Editing a minibinder against a bacterial DUF4325 domain-containing protein

Target, a bacterial DUF4325 domain-containing protein: MDKLIIKIANDYTTIPGVREEIEGDFPGEEFLEKILLPKFKQALTEKKKLLIDLDGTAGYATSFLEAAFGGLAREYKESKIVLANLEFKSDDDPFLEDDIIEYIKEANEK

Starting binder: SPSEISEEDREALFNVLEQVAGDKGDLSDEEMEEMFDDFEDFLEEYMEENDTNDLQELYYAMIDFVEEYLSR

The two are predicted to dock like this:
């Protein structure tokens, strides 16, 4: 079964959210608006999962991940369906997936 | 017993419906409201005919509904 894929290191940056005050221009909000949200909408329409490949970067700022994936969940005002349509590859740091899932769930907590 | 979904799951479906329909078309507020009314009827019939309240199944049925609705 084909999946749609975002590989952040290839499709956006190798330094996601690193020191916004200093290196500045790769915030999670921009990634959400320009890459994540358009591709997620396409995946929904095509009834495909969206695979987020997190490998190959210099790491991830917490604020980048929360802004991107928490923001995605807030855009839809829904965490269950958003989570059901995402998959993650994070061999470099296996704990990233758990962190992202928590950001998505917390984005729509009552 | 009739198949039912929680208020939370119903709200989730309609929130996603609003986003998906908004992305696909330039619908007026009136057209969007009509589509929501039509989807509500579709959802109730679908759940009854299939004896289901499974959110993933309903979500995929909603995607089919939107694609047909906007393809006219």
């Amino acid at each position: 079964m084909d999946k749609l894929i975002i590989k952040i290191a290839n499709d956006y940056t190798t330094i996601p959210g690193v020191r916004e005050e200093i290196e500045g221009d790769f915030p999670g909000e921009e990634f959400l608006e320009k890459i994540l949200l358009p591709k997620f909408k396409q995946a929904l329409t095509e009834k495909k999962k969206l695979l987020i490949d997190l490998d190959g970067t210099a790491g991830y700022a917490t604020s980048f991940l929360e802004a991107a994936f928490g923001g995605l969940a807030r855009e839809y005002k829904e965490s269950k369906i958003v989570l059901a349509n995402l998959e993650f590859k994070s061999d470099d740091d296996p704990f990233l997936e758990d962190d992202i899932i928590e950001y998505i769930k917390e984005a729509n907590e009552k | 017993s009739p198949s039912e979904i929680s208020e939370e799951d119903r709200e989730a479906l309609f929130n996603v419906l609003e986003q998906v329909a908004g992305d696909k078309g330039d619908l007026s507020d009136e057209e969007m409201e009509e589509m929501f009314d039509d989807f509500e009827d579709f959802l109730e019939e679908y759940m009854e005919e299939n004896d289901t309240n499974d959110l993933q199944e309903l979500y995929y049925a909603m995607i089919d509904f939107v694609e047909e609705y906007l393809s006219r």

All structures and outcomes here were computed, and none was confirmed by experiment.

Mutant 1. V16I with D23Y left the complex about as stable, by prediction, as with the starting design, which remained the baseline. In binder helix 1, I16 still lay against target Y76 and I81 but lost E78. Y23 touched target K41 without the aspartate's salt bridge, a loss perhaps offset by a new hydrogen bond from binder Y59 to the target's L44 backbone.

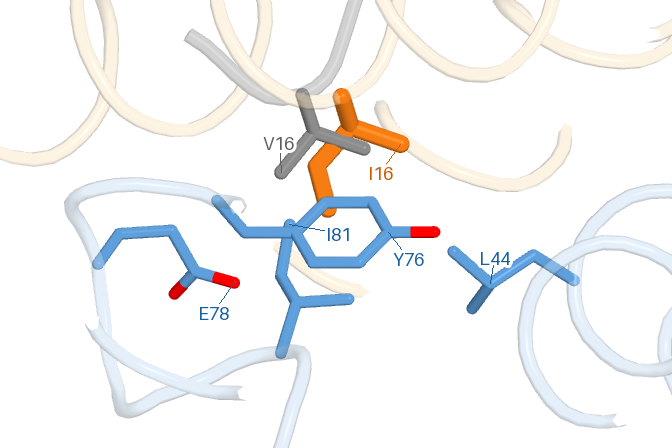
V16I beside target L44, Y76, E78 and I81, with the old side chain gray, the new one orange and target residues blue. In every panel, a dashed line is a polar contact in that particular model; the description keeps to bonds found in a majority of the models.

Mutant 2. The binder bearing Q56L, Y59E and Y60E was predicted to engage the target less tightly than the baseline. In helix 3, the tyrosines had covered target L44, I81 and K47, while Q56 had grazed target A84 and N85. The mutant could not be placed reliably. Glutamate probably suited the hydrophobic part of this patch poorly, though no edit was isolated.

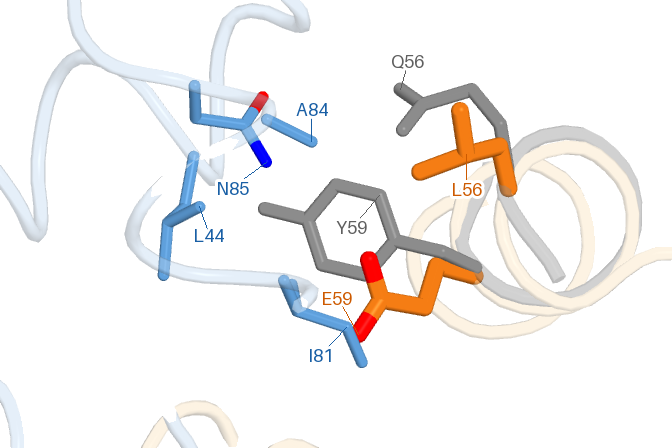
Y59E and Q56L laid onto the earlier pose, near target L44, I81, A84 and N85.

Mutant 3. With A12Y, Q19I and Y59S, affinity was expected to fall, and no dependable binding geometry emerged. Tyrosine may have been too large where binder A12 met target E78. Isoleucine could not reproduce Q19's hydrogen bond to target E75, and serine offered little nonpolar surface to target L44 and I81.

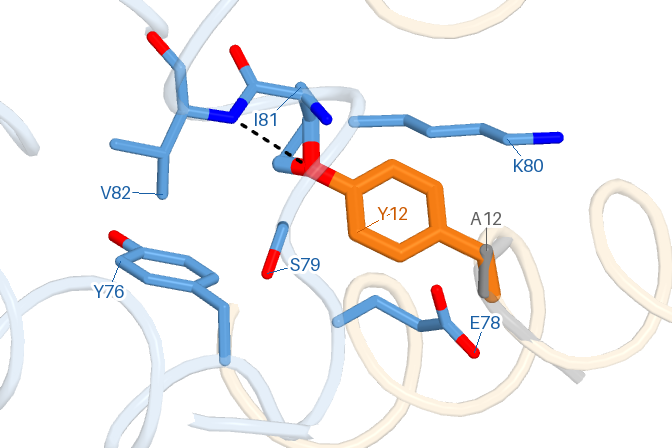
A12Y near target Y76, E78, K80 and I81.

Mutant 4. D9E and Y60F left the predicted stability essentially unchanged, and neither was kept. Despite retaining its charge, the longer E9 lost the salt bridge to target K80. F60 stayed against target K47 and also reached L44. With other contacts shifting too, gains and losses may have balanced.

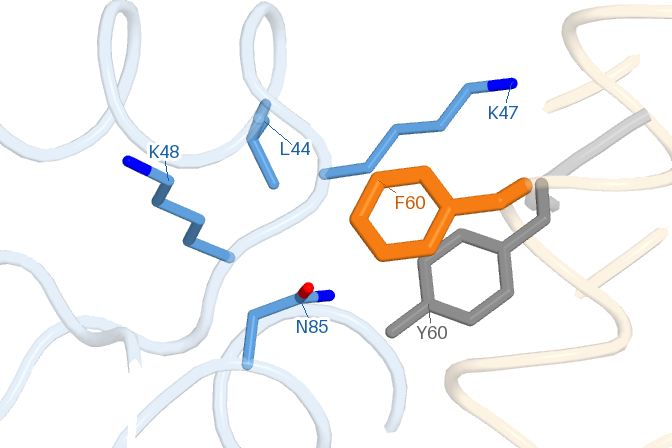
Y60F beside target L44, K47, K48 and N85.

Mutant 5. Carrying D64E and E67Y, the binder was modelled to hold the target less tightly than the baseline. D64 had formed a salt bridge with target K47, whereas E67 had only brushed target T45. The mutant's placement was uncertain, but an extra methylene at 64 might have spoiled the charge pairing.

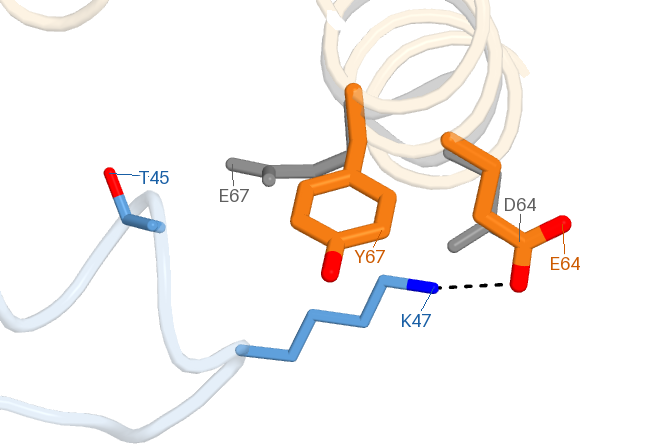
D64E and E67Y near target T45 and K47.

Mutant 6. After D64P and E67Q, predicted affinity decreased, again without a trustworthy pose. Proline removed the acid that had paired with target K47 and, lacking a backbone amide hydrogen, may have distorted helix 3. That seemed a likelier cause than glutamine at the marginal contact with target T45.

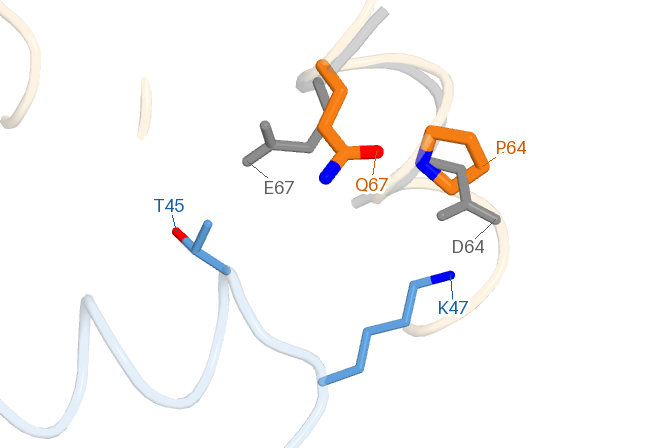
E67Q and D64P laid onto the earlier pose, near target T45 and K47.

Mutant 7. E4T and Q19F stabilized the modelled complex, and this mutant became the baseline. Q19 had hydrogen-bonded to target E75 and rested on Y76. Phenylalanine gave up that bond but lay against target K41, E75 and Y76, plausibly because lysine and glutamate have nonpolar stems that a ring can cover. Binder loop position 4 made no lasting contact either way, making F19 the likelier, though unproven, contributor.

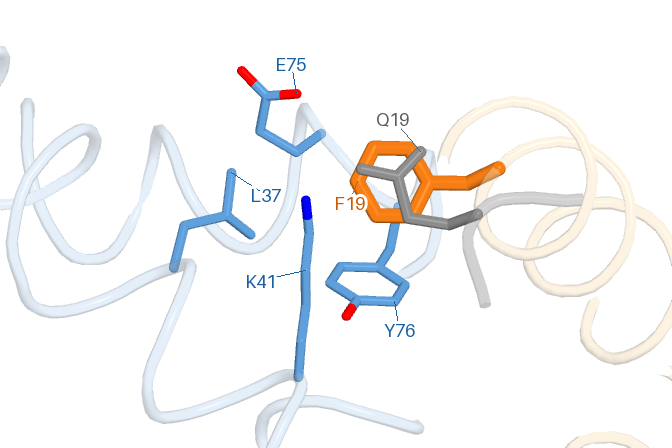
Q19F among target L37, K41, E75 and Y76.

Mutant 8. The binder bearing E44A and E67F was predicted to bind more tightly than the baseline, and both edits were carried forward. Binder position 44, in helix 2, had no steady target contact, and F67 only skimmed target T45, as glutamate had. The benefit may have been indirect: binder L55 regained target I81, and binder Y59 settled against target L44 and hydrogen-bonded to its backbone.

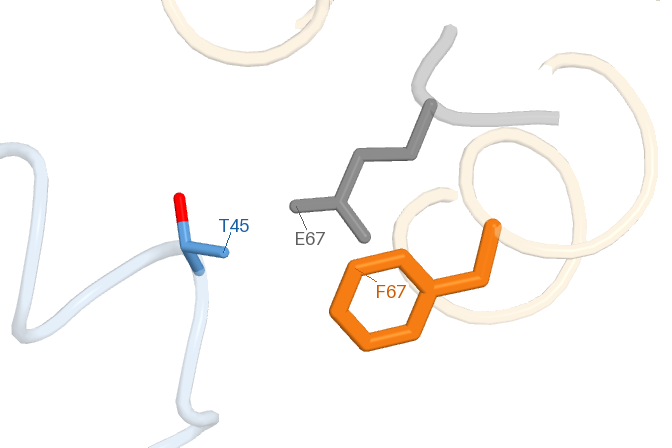
E67F beside target T45.

Mutant 9. With E8T and D9W, affinity was expected to drop sharply. Both acids in helix 1 had formed salt bridges with target K80, which neither threonine nor tryptophan could replace. No reliable pose remained, suggesting that this lysine needed an acidic partner, although tryptophan's bulk could also have interfered.

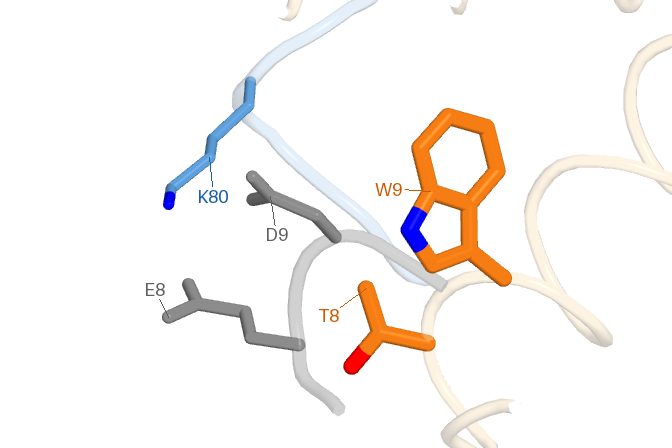
D9W and E8T laid onto the earlier pose, near target K80.

Mutant 10. V20Y, G22W and F67Y made little difference to computed stability, so the baseline stood. In place of glancing contacts, Y20 gained packing and a hydrogen bond with target Y76, as Y67 did with target T45, while W22 found no partner. However, binder L55 lost target K80 and I81, and binder Y59 lost its hydrogen bond, possibly cancelling the gains.

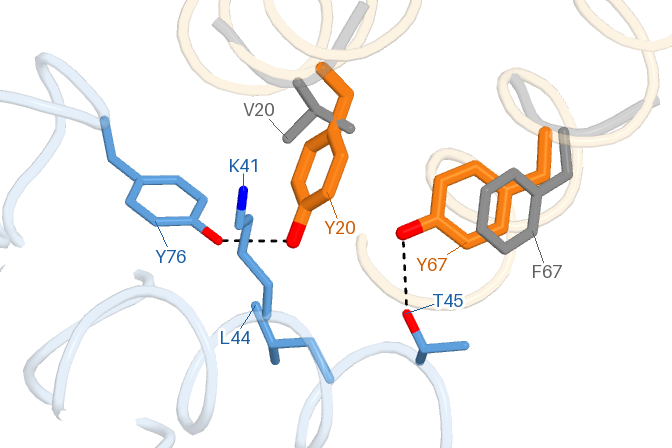
V20Y and F67Y near target K41, L44, T45 and Y76, with the old binder laid onto the new pose.

Mutant 11. Bearing N53D and Y59A, the binder was predicted to engage about as tightly as the baseline, which was retained. Loop position 53 stayed out of contact. A59 kept target I81 but gave up L44 and N85, while binder Y60 gained a hydrogen bond to that asparagine. The large ring at 59 thus appeared dispensable.

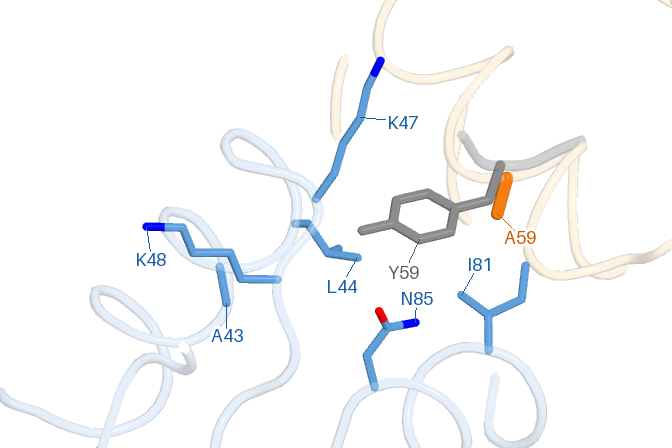
Y59A near target L44, K47, I81 and N85.

Mutant 12. With L17M, E18R and Y59A, predicted affinity rose, and all three entered the baseline. A59 again touched only target I81, binder Y60 bonded to target N85, and binder N15 gained a hydrogen bond to target E78. Since Y59A had brought no gain alongside N53D, the helix 1 edits may have helped indirectly, though neither position steadily touched the target.

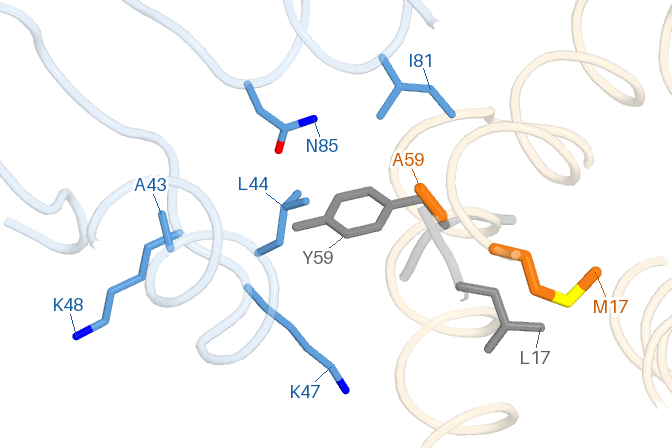
Y59A and L17M, with target L44, K47, I81 and N85.

Mutant 13. E11Q and V20T stabilized the predicted complex and joined the baseline. Neither helix 1 position had a persistent target contact before or after, so the contacts did not explain the improvement.

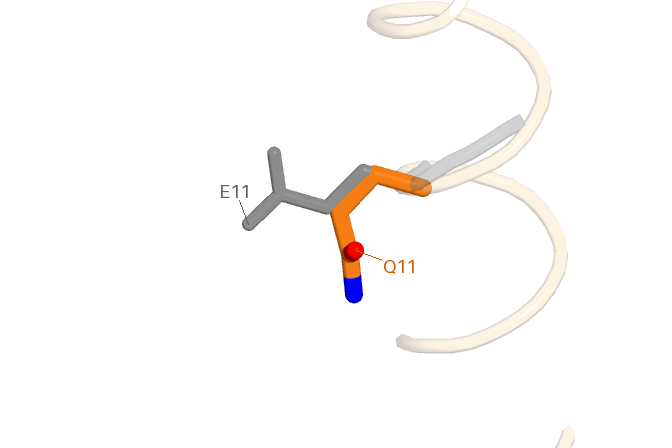
E11Q, with no target residue close enough to draw.

Mutant 14. The binder carrying F19K, L58G and F67Y was modelled to bind far less tightly than the baseline. K19 formed a salt bridge with target E75, but lost the ring's packing against target L37 and K41 and brought its positive charge close to the latter. Glycine at 58, away from the target, may have loosened helix 3. Y67 added a hydrogen bond to target T45 and, having been tolerated in mutant 10, seemed the least likely cause.

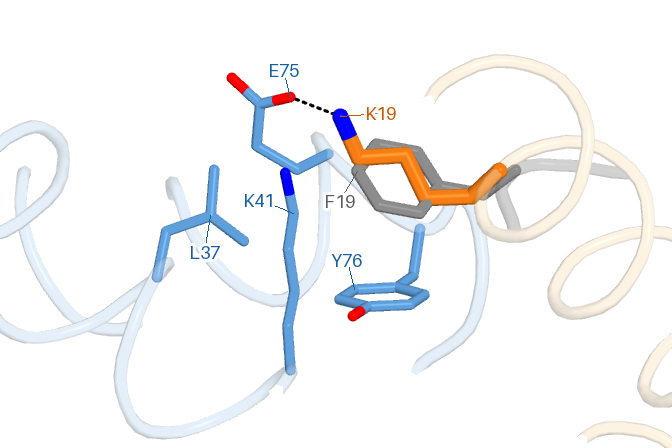
F19K among target L37, K41, E75 and Y76.

Mutant 15. After P2E and D29E, affinity was expected to stay put, and the edits were not kept. These binder positions, in a loop and helix 2 respectively, had no stable target contact in either version, consistent with their lack of effect.

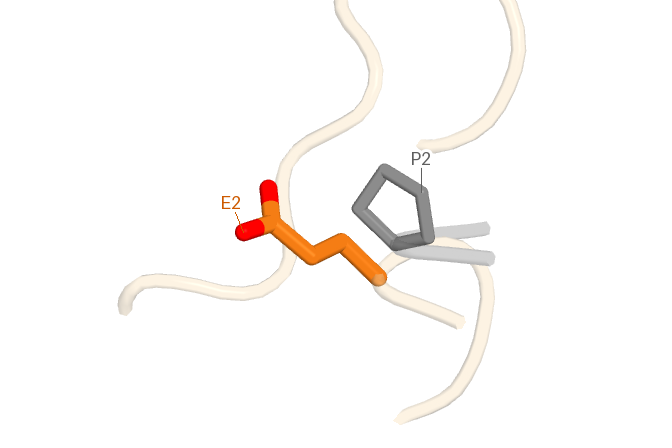
P2E, with no target residue near enough to show.

Mutant 16. L55M, Q56I and D64Q greatly destabilized the computed complex. Helix 3 lost L55's packing against target K80 and I81, Q56's hydrogen bond to target N85, and D64's salt bridge to target K47. The binder sat differently, with M55 on target I22, I56 on target I22 and E23, and Q64 unpartnered. Changing several anchors together probably undermined the original arrangement.

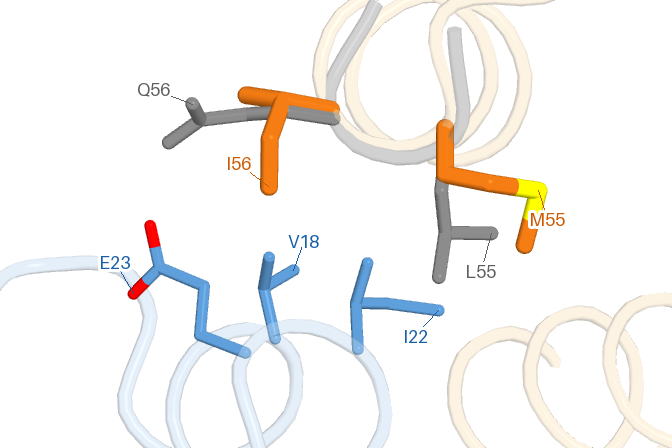
Q56I and L55M near target V18, I22 and E23, with the old binder laid onto the new pose.

The best design was mutant 13, predicted to bind far better than the start through a confidently modelled interface. It carried E4T, E11Q, L17M, E18R, Q19F, V20T, E44A, Y59A and E67F.

Final binder: SPSTISEEDRQALFNVMRFTAGDKGDLSDEEMEEMFDDFEDFLAEYMEENDTNDLQELAYAMIDFVFEYLSR

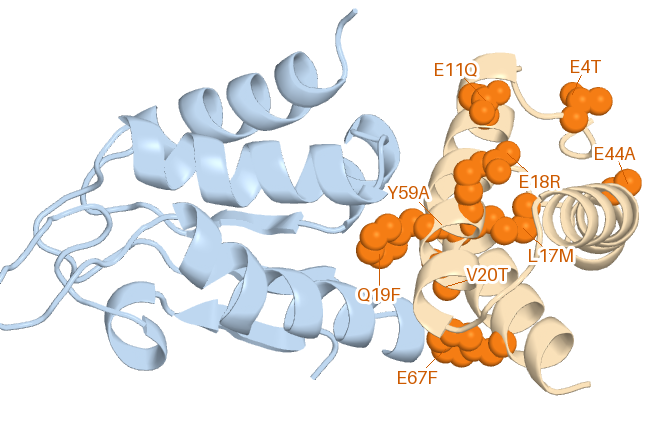
The final complex, with the target pale blue, the binder pale orange and side chains differing from the start as orange spheres.

Overall, the predictions favored nonpolar contacts along binder helices 1 and 3, bordered by acids facing target lysines. Phenylalanine at 19 covered target L37, K41, E75 and Y76. Small or aliphatic side chains at 12, 16, 55 and 59 surrounded target I81, while binder Y60 and I63 met target L44, and binder F67 met target T45. Acids at 8 and 9 paired with target K80, and aspartate at 64 with target K47; the pairing of binder D23 with target K41 appeared more expendable. Binder N15 supplied hydrogen bonds to target K77 and E78, as binder Q56 and Y60 did to target N85.

The predictions disfavored mutants that removed both acids near target K80, replaced binder D64, or put lysine at 19, a bulky ring at 12, glutamate or serine at 59, or proline or glycine in helix 3. Because every mutant combined edits, these preferences for individual positions remained inferences.